# Designing an antibody against an IrrE N-terminal-like domain

The target is a bacterial IrrE N-terminal-like domain-containing protein, possibly just one domain of it. Its binding site combines an acidic loop with helices bearing both charged and hydrophobic side chains.

Target sequence: MDLSKIIQETEKLGLIILFSIPDSYEEKGRLVPIRNRFIIIVNIELDDDEKIQVILHERAHFKSLDTENILSHVPTYQHRIENEAEKDRIRDFMSLIAHDYPIDDDFNYIKFMEKACIPSRYESFVKETAQDFYLGNEENEK

Starting antibody Fv: VH: EVKLVESGGDLVKPGGSLKLSCAASGFDISDSYMSWVRQTPDKRLEWVATISDDGSDTYYPDSVKGRFTISRDNAKNTLYLQIDSLKSEDTAIYFCARTAIMSFLEYWGQGTSVTVSS VL: DIVMTQSPATLSVTPGDRVSLSCRASQTISRDLHWYQQKSHESPRLLIKFASSRQSGIPSRFSGSGSGSDFTLSINSVEPEDVGVYYCQNEHSGRITFGGGTKLEIK

The predicted pose of the binder on its target:
Amino acid sequence: MDLSKIIQETEKLGLIILFSIPDSYEEKGRLVPIRNRFIIIVNIELDDDEKIQVILHERAHFKSLDTENILSHVPTYQHRIENEAEKDRIRDFMSLIAHDYPIDDDFNYIKFMEKACIPSRYESFVKETAQDFYLGNEENEK
Amino acid sequence: EVKLVESGGDLVKPGGSLKLSCAASGFDISDSYMSWVRQTPDKRLEWVATISDDGSDTYYPDSVKGRFTISRDNAKNTLYLQIDSLKSEDTAIYFCARTAIMSFLEYWGQGTSVTVSS
Amino acid sequence: DIVMTQSPATLSVTPGDRVSLSCRASQTISRDLHWYQQKSHESPRLLIKFASSRQSGIPSRFSGSGSGSDFTLSINSVEPEDVGVYYCQNEHSGRITFGGGTKLEIK
């Protein structure tokens, strides 16, 4: 969980990261198209862990075919796009952890969801993702 | 090889207290979540407590919350269950178990018998 | 809380039979379903984790299937040593629940 590494990786994708106070006080960050580039605006007052989560969340929007879709202006499609971006953020964060520290017997999905600011409606998805990493580690150790 | 050995089960009166122990060998309990599960005379399995690897988090069903206290001494490689205000429905065989990824009970001990009777 | 319902309560079979034990959750639980075997005078033993992943050391005649709310433990050729009680188990929001068990007997 290294903010400077995540910034470097994200900038290599051609994204610009700007730390600022968003238009809404409750808004943590957003992906904004400006000219021929995309900018992730991250709330400067967030701690480093939350900044990482915002960057991964907005980066998932950029990678998704759904963020290039003009239908993103329709509220129903906006809700679906946000849901998929959140799942991608969860998967990316768990992959980042699993790369250096395998998801093993002592993994606590409740604490993970609290630290990652993941709504409780994603409990089943987090558990399934953790199960996949856990079972993958078990196979490799054999 | 992983072994879990429970002890401390006894015949006790309602309202009494009892402390169960679970000695682990073949692994370091400091690396694992641990749980207590009881089996009542009708053979039903009933989870009663889980504790995190460093002891900072504990989980209980409502049926025992406030009466049961799970604890661990990682230096002694030992898990404990303090049972207070004992009731007849607490009569059971108590197993300790190593819990993996908060989900399943990978290894179980032999069990220790608690009987609550006047 | 999630209620785990097992059926049948008792299953009487002949060695070599293929058998299936059912476990139903009161709500969808994805793959968070685990199976245990308890032989007479023994503690439970983990057979299957995450609905279908066989635990190391468990004979290949045991298999698990299902996702969502309906799950099955299958034994493709029952052996006399398989006599015992089989339990399913779920964890949800830190709370662990077991099914009522299915007793497997030899005729």
């Amino acid at each position: 969980m290294d903010l400077s590494k995540i910034i470097q990786e994200t900038e290599k994708l051609g994204l610009i990261i700007l730390f600022s106070i968003p238009d809404s006080y409750e808004e943590k960050g957003r992906l904004v198209p400006i000219r021929n580039r995309f900018i992730i605006i991250v709330n400067i007052e967030l701690d480093d862990d939350e900044k990482i989560q915002v960057i991964l969340h907005e980066r998932a929007h950029f990678k998704s075919l759904d963020t290039e879709n003009i239908l993103s202006h329709v509220p129903t499609y906006q809700h679906r796009i946000e849901n998929e971006a959140e799942k991608d953020r969860i998967r990316d964060f768990m992959s980042l952890i699993a790369h250096d520290y395998p998801i093993d017997d002592d993994f606590n999905y409740i604490k993970f969801m609290e630290k990652a600011c993941i709504p409780s409606r994603y409990e089943s998805f987090v558990k399934e993702t953790a199960q996949d990493f856990y079972l993958g580690n078990e196979e490799n150790e054999k | 090889e992983v072994k879990l050995v429970e002890s401390g089960g006894d015949l006790v009166k309602p309202g009494g207290s009892l402390k169960l122990s679970c000695a682990a060998s073949g692994f370091d309990i400091s690396d694992s979540y641990m749980s207590w599960v009881r089996q009542t005379p009708d053979k039903r399995l009933e989870w009663v407590a889980t504790i995190s690897d460093d002891g900072s988090d504990t989980y209980y069903p409502d049926s025992v919350k406030g009466r049961f206290t799970i604890s661990r001494d990682n230096a002694k490689n030992t898990l404990y269950l303090q049972i207070d205000s004992l009731k007849s429905e607490d009569t059971a065989i108590y197993f300790c178990a190593r819990t993996a990824i908060m989900s399943f009970l990978e290894y179980w001990g032999q069990g220790t018998s608690v009987t609550v009777s006047s | 809380d999630i209620v785990m319902t097992q059926s049948p309560a008792t299953l009487s079979v002949t060695p070599g039979d293929r058998v299936s034990l059912s476990c139903r959750a009161s709500q969808t639980i994805s793959r968070d379903l685990h199976w245990y075997q308890q032989k007479s005078h023994e503690s439970p033993r983990l057979l299957i984790k995450f609905a279908s992943s066989r635990q190391s050391g468990i004979p290949s005649r045991f298999s698990g299937s299902g996702s969502g709310s309906d799950f099955t433990l299958s034994i493709n050729s029952v052996e006399p040593e398989d006599v015992g009680v089989y339990y399913c188990q779920n964890e949800h929001s830190g709370r662990i629940t077991f099914g009522g068990g299915t007793k497997l007997e030899i005729k």

The prefixes H: and L: mark the antibody's heavy and light chains, and unprefixed residues belong to the target. Numbering runs sequentially along each chain. All structures and outcomes here come from computation, with none measured in a laboratory. Each design modifies the current lead, which is initially the starting antibody.

## The target loop and the adjoining helix

H:Tyr33, in CDR-H1, rests against Asp106 and Asn108 and hydrogen-bonds to the latter. What does H:p.Tyr33Asn do?

Result: By the model, the design is more likely to bind, and it becomes the current lead. Asparagine only grazes the loop, but H:Asp54 gains a salt bridge and H:Ser56 a hydrogen bond to Lys111. H:Tyr59 gives up its bond to Asn108 and takes over contact with Ile110 from H:Met102. Removing the bulky ring may let CDR-H2 settle more favorably.

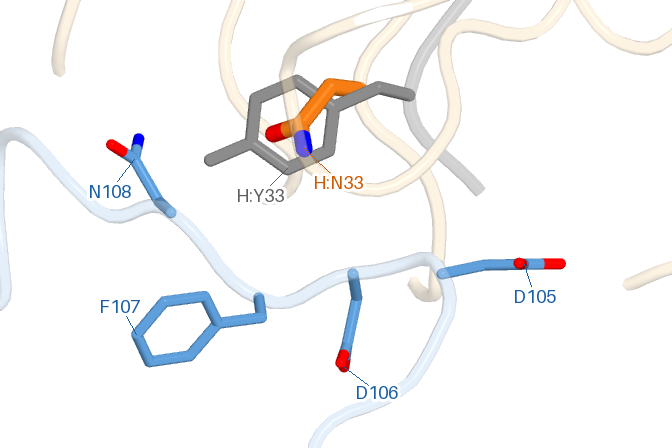
H:p.Tyr33Asn beside Asp105, Asp106, Phe107 and Asn108, with the old side chain gray, the new one orange and target residues blue. Here and below, any dashes link polar atoms that lie close in one sampled model; the discussion ignores those that don't recur across predictions.

H:Met102, in CDR-H3, lies against Asn108 and Tyr109. How does H:p.Met102Leu fare?

Result: Binding becomes less likely in the model, so methionine stays. Leucine touches Tyr109 and Ile110 but leaves Asn108, to which H:Tyr59 bonds again. A flexible, unbranched side chain may follow this surface better.

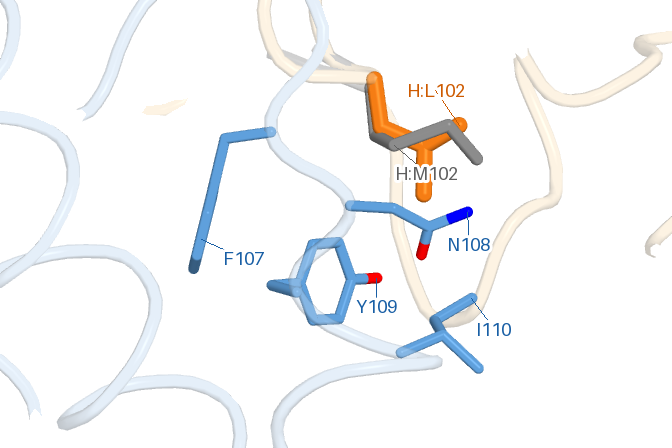
H:p.Met102Leu with Asn108, Tyr109 and Ile110.

## The light chain along the helices

L:Ser53, in CDR-L2, brushes Leu135 and Glu138. L:Ser93, in CDR-L3, hydrogen-bonds to Glu123 and also has backbone bonds with Tyr109 and Glu123. What follows from combining L:p.Ser53His and L:p.Ser93Val?

Result: The model finds the pair less likely to bind, and neither is kept. Histidine contacts Leu135, while valine retains only the backbone bonds. L:His92 gains a bond to Glu123, but L:Gly94 loses its bond to Tyr109. The missing hydroxyl at L:93 may contribute, though the replacements cannot be judged separately.

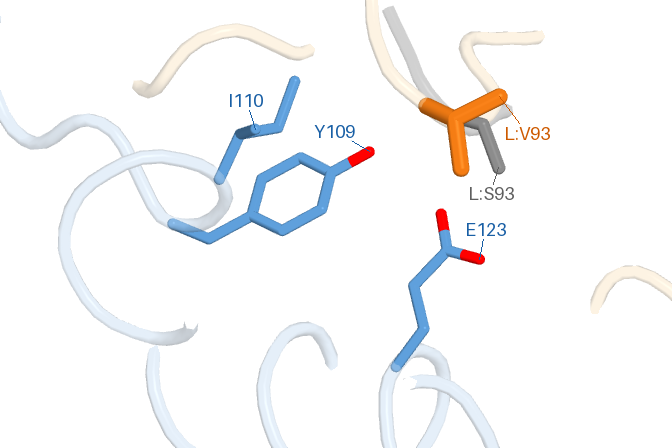
L:p.Ser93Val near Tyr109, Ile110 and Glu123.

What if L:Ser93, with those same bonds to Tyr109 and Glu123, changes alone through L:p.Ser93Asn?

Result: This design is less likely to bind, by the model, and is set aside. The backbone bonds survive, but the side-chain bond to Glu123 disappears. Serine's short hydroxyl probably meets the carboxylate at a geometry the amide cannot match.

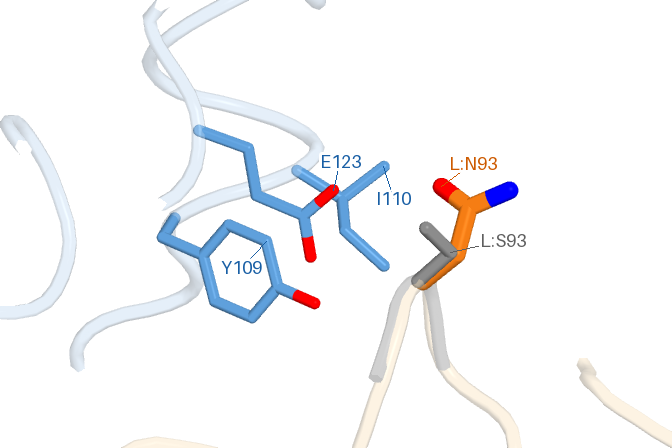
L:p.Ser93Asn near Tyr109, Ile110 and Glu123.

L:Arg31, in CDR-L1, forms a salt bridge with Asp132, lies along Gln131, and hydrogen-bonds to Gln131 and the Glu128 backbone. What is the effect of L:p.Arg31Thr?

Result: Modelled binding becomes far less likely, and arginine remains. Threonine keeps only the hydrogen bond to Gln131, presumably lacking the reach and positive charge to span this acidic patch.

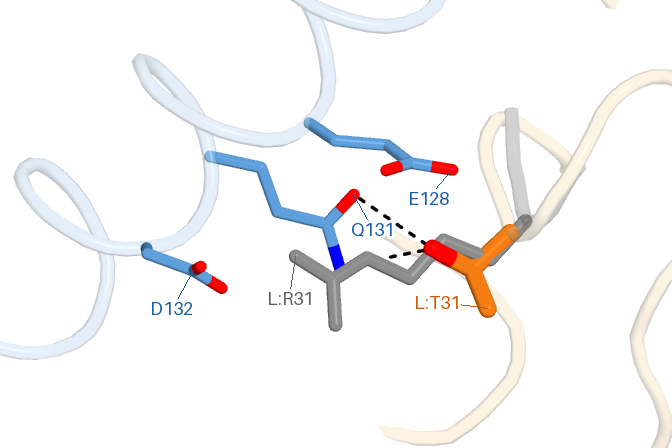
L:p.Arg31Thr facing Glu128, Gln131 and Asp132.

## Around Tyr134 and Lys111

H:Phe104, in CDR-H3, sits against Tyr134. How does the model respond to H:p.Phe104Val?

Result: It rates the design less likely to bind, leaving the current lead unchanged. Valine makes no lasting target contact, and H:Arg98 loses a salt bridge with Asp105. Although hydrophobic, valine seems too short to reach the tyrosine.

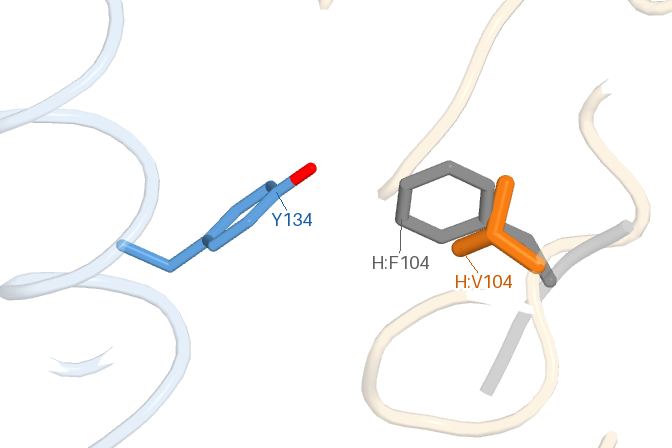
H:p.Phe104Val beside Tyr134.

H:Ser56, in CDR-H2, hydrogen-bonds to Lys111. H:Ile101, in CDR-H3, nestles among Phe107, Ala130 and Tyr134, its backbone bonded to that of Asp105. What happens with H:p.Ser56Asp plus H:p.Ile101Met?

Result: Together they make binding more likely in the model, and both enter the current lead. Methionine preserves isoleucine's contacts and also reaches Ile103. Aspartate hardly meets Lys111, while H:Asp53 no longer sits near the like-charged Asp106. Fuller hydrophobic packing is a plausible reason, but neither replacement is tested alone.

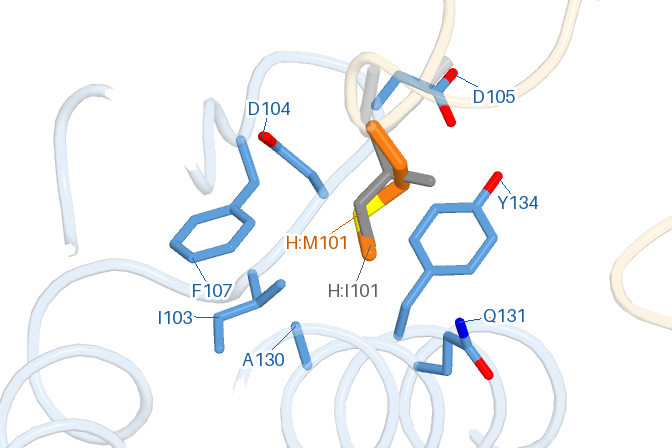
H:p.Ile101Met among Ile103, Phe107, Ala130 and Tyr134.

H:Phe104 contacts Tyr134, while L:Phe50, in CDR-L2, covers Gln131, Tyr134 and Leu135. Where do H:p.Phe104Pro and L:p.Phe50Leu take the design?

Result: It is far less likely to bind, according to the model, and both are dropped. Proline has no stable contact, and leucine touches only Gln131. Nearby, H:Met101 loses Ile103, L:Lys49 loses Tyr134 and L:Ser53 loses Leu135. Removing both rings appears to loosen the whole hydrophobic cluster.

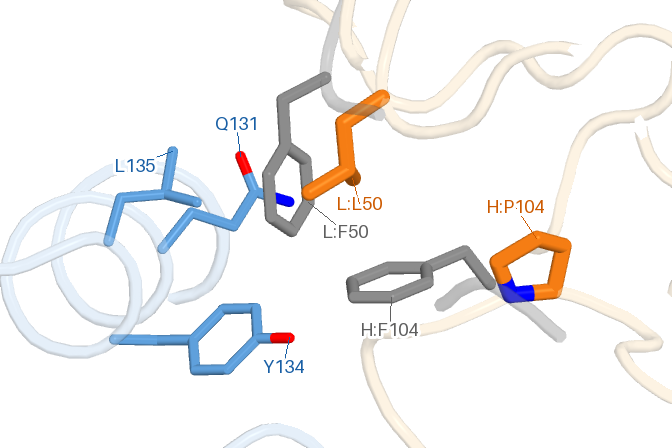
L:p.Phe50Leu and H:p.Phe104Pro with Gln131, Tyr134 and Leu135.

## Charged patches on helix and loop

L:Arg31 still engages Glu128, Gln131 and Asp132. How does L:p.Arg31Asn compare with the current lead?

Result: The model judges binding less likely, so arginine is retained. Asparagine holds just the bond to Gln131, and neighboring L:Asp32 loses its own bond to that residue. As with threonine, a short neutral group seems a poor substitute for a long cation.

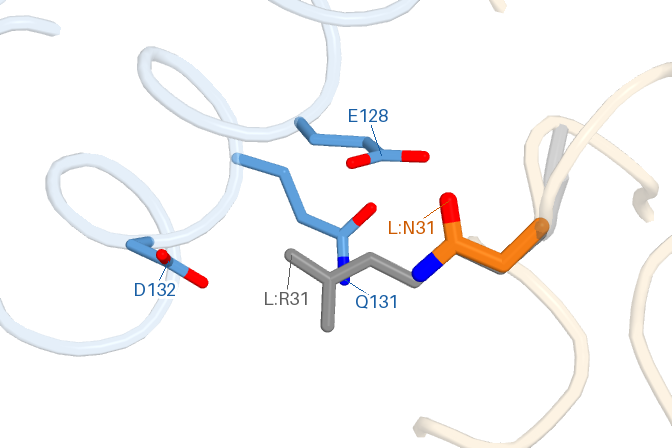
L:p.Arg31Asn facing Glu128, Gln131 and Asp132.

H:Glu106, in CDR-H3, lies close to the similarly charged Asp105. What comes of H:p.Glu106Ser?

Result: More likely to bind by the model, this design becomes the current lead. Serine has no persistent target contact, and the H:Arg98 salt bridge to Asp105 is lost. Relief of charge repulsion probably outweighs that loss.

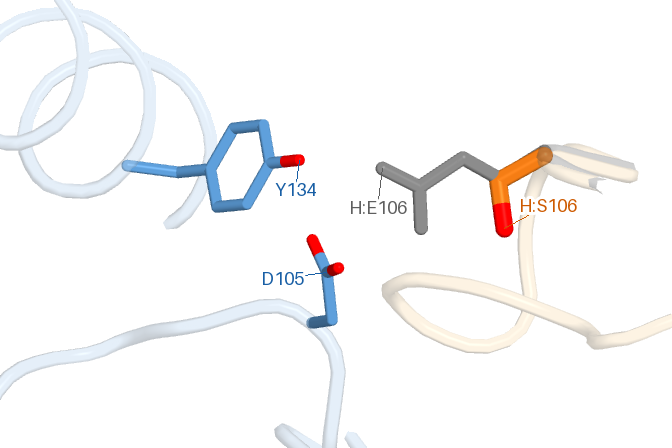
H:p.Glu106Ser with Asp105 and Tyr134.

L:Asp32, in CDR-L1, forms a salt bridge with Lys127 and a hydrogen bond with Gln131, while L:Ser93 bonds to Tyr109 and Glu123. What do L:p.Asp32Asn and L:p.Ser93Asn do together?

Result: They leave the antibody less likely to bind in the model and are not adopted. Both asparagines merely skim the former partners. L:Arg31 loses its bond to the Glu128 backbone, though H:Arg98 gains a salt bridge with Asp106. Losing the charge opposite Lys127 may hurt, but L:p.Ser93Asn is already unfavorable alone.

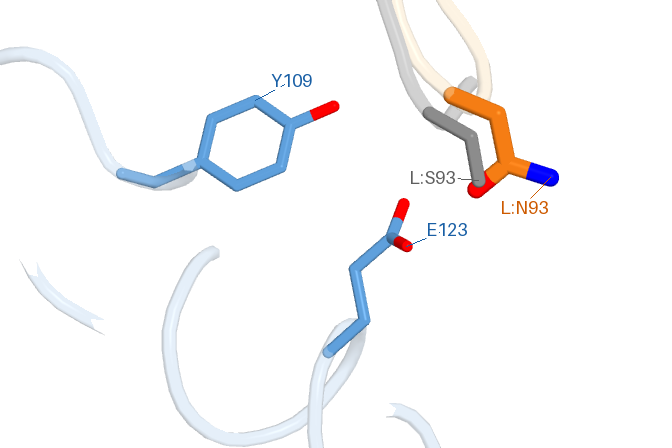
L:p.Ser93Asn beside Tyr109 and Glu123.

## CDR-H3 and the surrounding loops

H:Met102 still rests on Asn108 and Tyr109, now with H:Met101 as its neighbor. How does H:p.Met102Leu behave in this setting?

Result: Again the model makes binding less likely, and methionine stays. Leucine trades Asn108 for Ile110 with no contact changes elsewhere, supporting the inference that side-chain shape matters here.

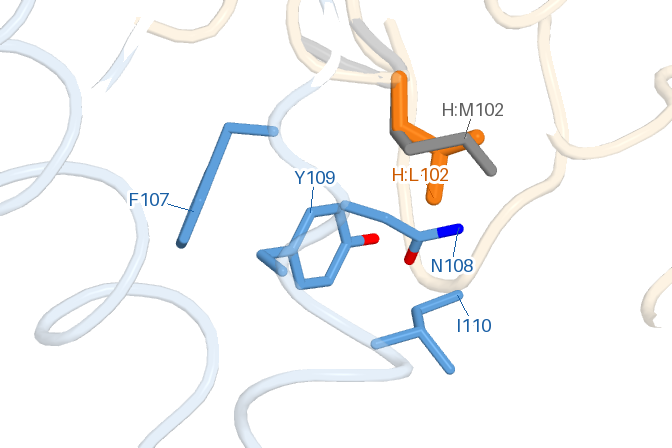
H:p.Met102Leu with Phe107, Asn108, Tyr109 and Ile110.

H:Ala100, in CDR-H3, touches Asp105 in the acidic loop. What does H:p.Ala100Arg bring?

Result: The design is computed to be less likely to bind, so alanine is kept. Arginine maintains the packing and adds salt bridges with Asp105 and Asp106, so the contacts do not explain the outcome. Crowding or the cost of burying a charge might be responsible.

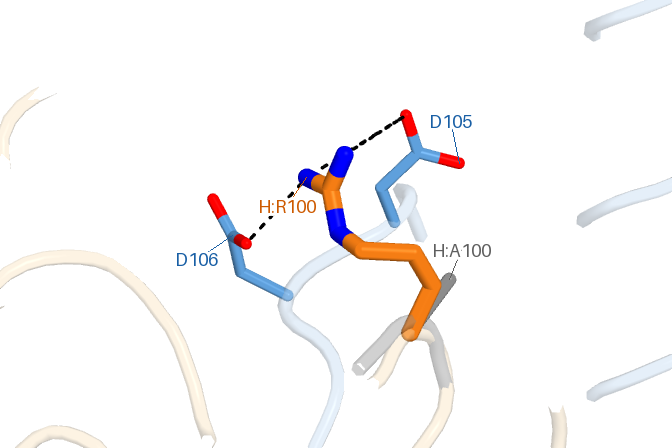
H:p.Ala100Arg beside Asp105 and Asp106.

H:Asp57, in CDR-H2, forms a salt bridge with Lys111, and L:Phe50 spans Gln131, Tyr134 and Leu135. How do H:p.Asp57Leu and L:p.Phe50Asn fare as a pair?

Result: By the model, binding is less likely, and the current lead stands. Leucine exchanges the salt bridge for packing against Ile110 and Lys111, while asparagine touches only Gln131. Among other shifts, L:Arg31 loses its hydrogen bonds. The lost charge pair, the lost aromatic cover or both could account for the decline.

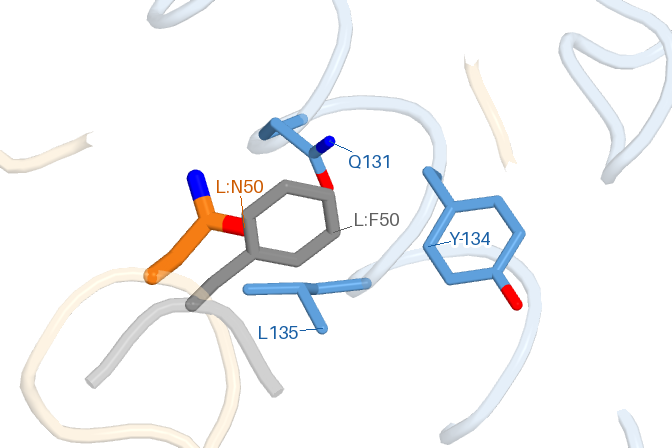
L:p.Phe50Asn with Gln131, Tyr134 and Leu135.

H:Asp31, in CDR-H1, scarcely reaches Asp106, and L:Gly94, in CDR-L3, has a backbone hydrogen bond to Tyr109. What is the outcome of H:p.Asp31Ser with L:p.Gly94Arg?

Result: The design is about as likely to bind, by the model, and is not carried forward. Serine remains peripheral, and arginine leans on Ile110 without bonding to Tyr109. H:Arg98 gains a salt bridge with Asp106, while L:Glu91 loses both its backbone bond to Lys127 and its proximity to the like-charged Glu123. Gains and losses may cancel.

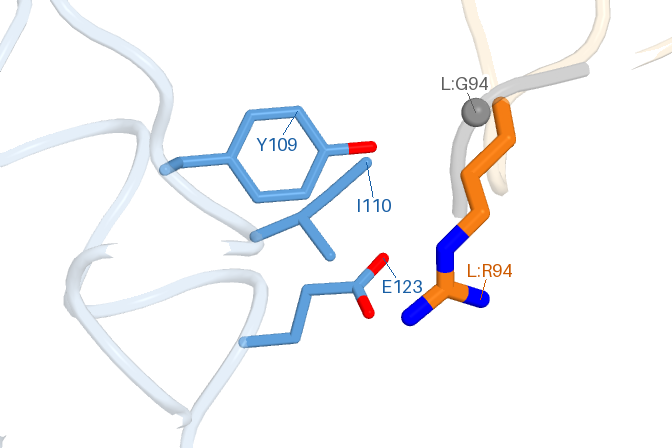
L:p.Gly94Arg near Tyr109, Ile110 and Glu123.

## The whole interface

The best design carries H:p.Tyr33Asn, H:p.Ser56Asp, H:p.Ile101Met and H:p.Glu106Ser. By the model, it is far more likely to bind than the starting antibody, and its interface is predicted with confidence.

Final sequence: VH: EVKLVESGGDLVKPGGSLKLSCAASGFDISDSNMSWVRQTPDKRLEWVATISDDGDDTYYPDSVKGRFTISRDNAKNTLYLQIDSLKSEDTAIYFCARTAMMSFLSYWGQGTSVTVSS VL: DIVMTQSPATLSVTPGDRVSLSCRASQTISRDLHWYQQKSHESPRLLIKFASSRQSGIPSRFSGSGSGSDFTLSINSVEPEDVGVYYCQNEHSGRITFGGGTKLEIK

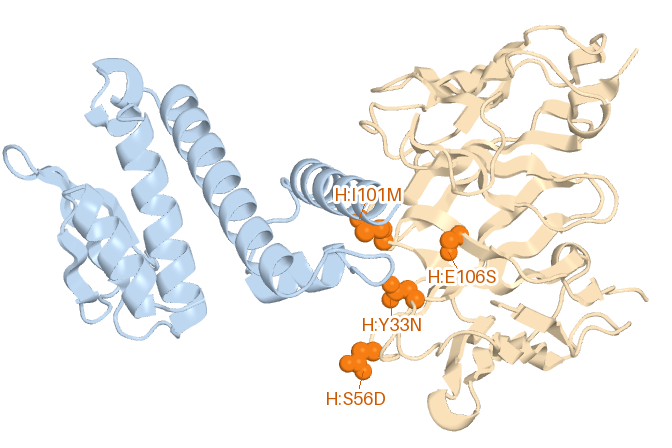
The final complex, with the target pale blue, the antibody pale orange and side chains that differ from the start as orange spheres.

The predictions favor a well-filled hydrophobic cluster around Tyr134, with aromatic rings at H:104 and probably L:50. Methionine at H:101 extends this cluster to Ile103, although the evidence there, as for L:50, comes from paired replacements. Beside Asn108 and Tyr109, methionine suits H:102 better than leucine.

Along the helices, they favor well-placed polar partners: a long, positive arginine at L:31 for Glu128, Gln131 and Asp132, and a serine hydroxyl at L:93 for Glu123. The best design also keeps acids at L:32 and L:91 opposite Lys127, and at H:54 and H:57 opposite Lys111.

Near the acidic loop, they favor modest, neutral side chains: asparagine at H:33, alanine at H:100 and serine at H:106. They argue against removing the rings around Tyr134, shortening L:Arg31, leaving an acid at H:106 near Asp105, or introducing arginine at H:100 merely to add salt bridges.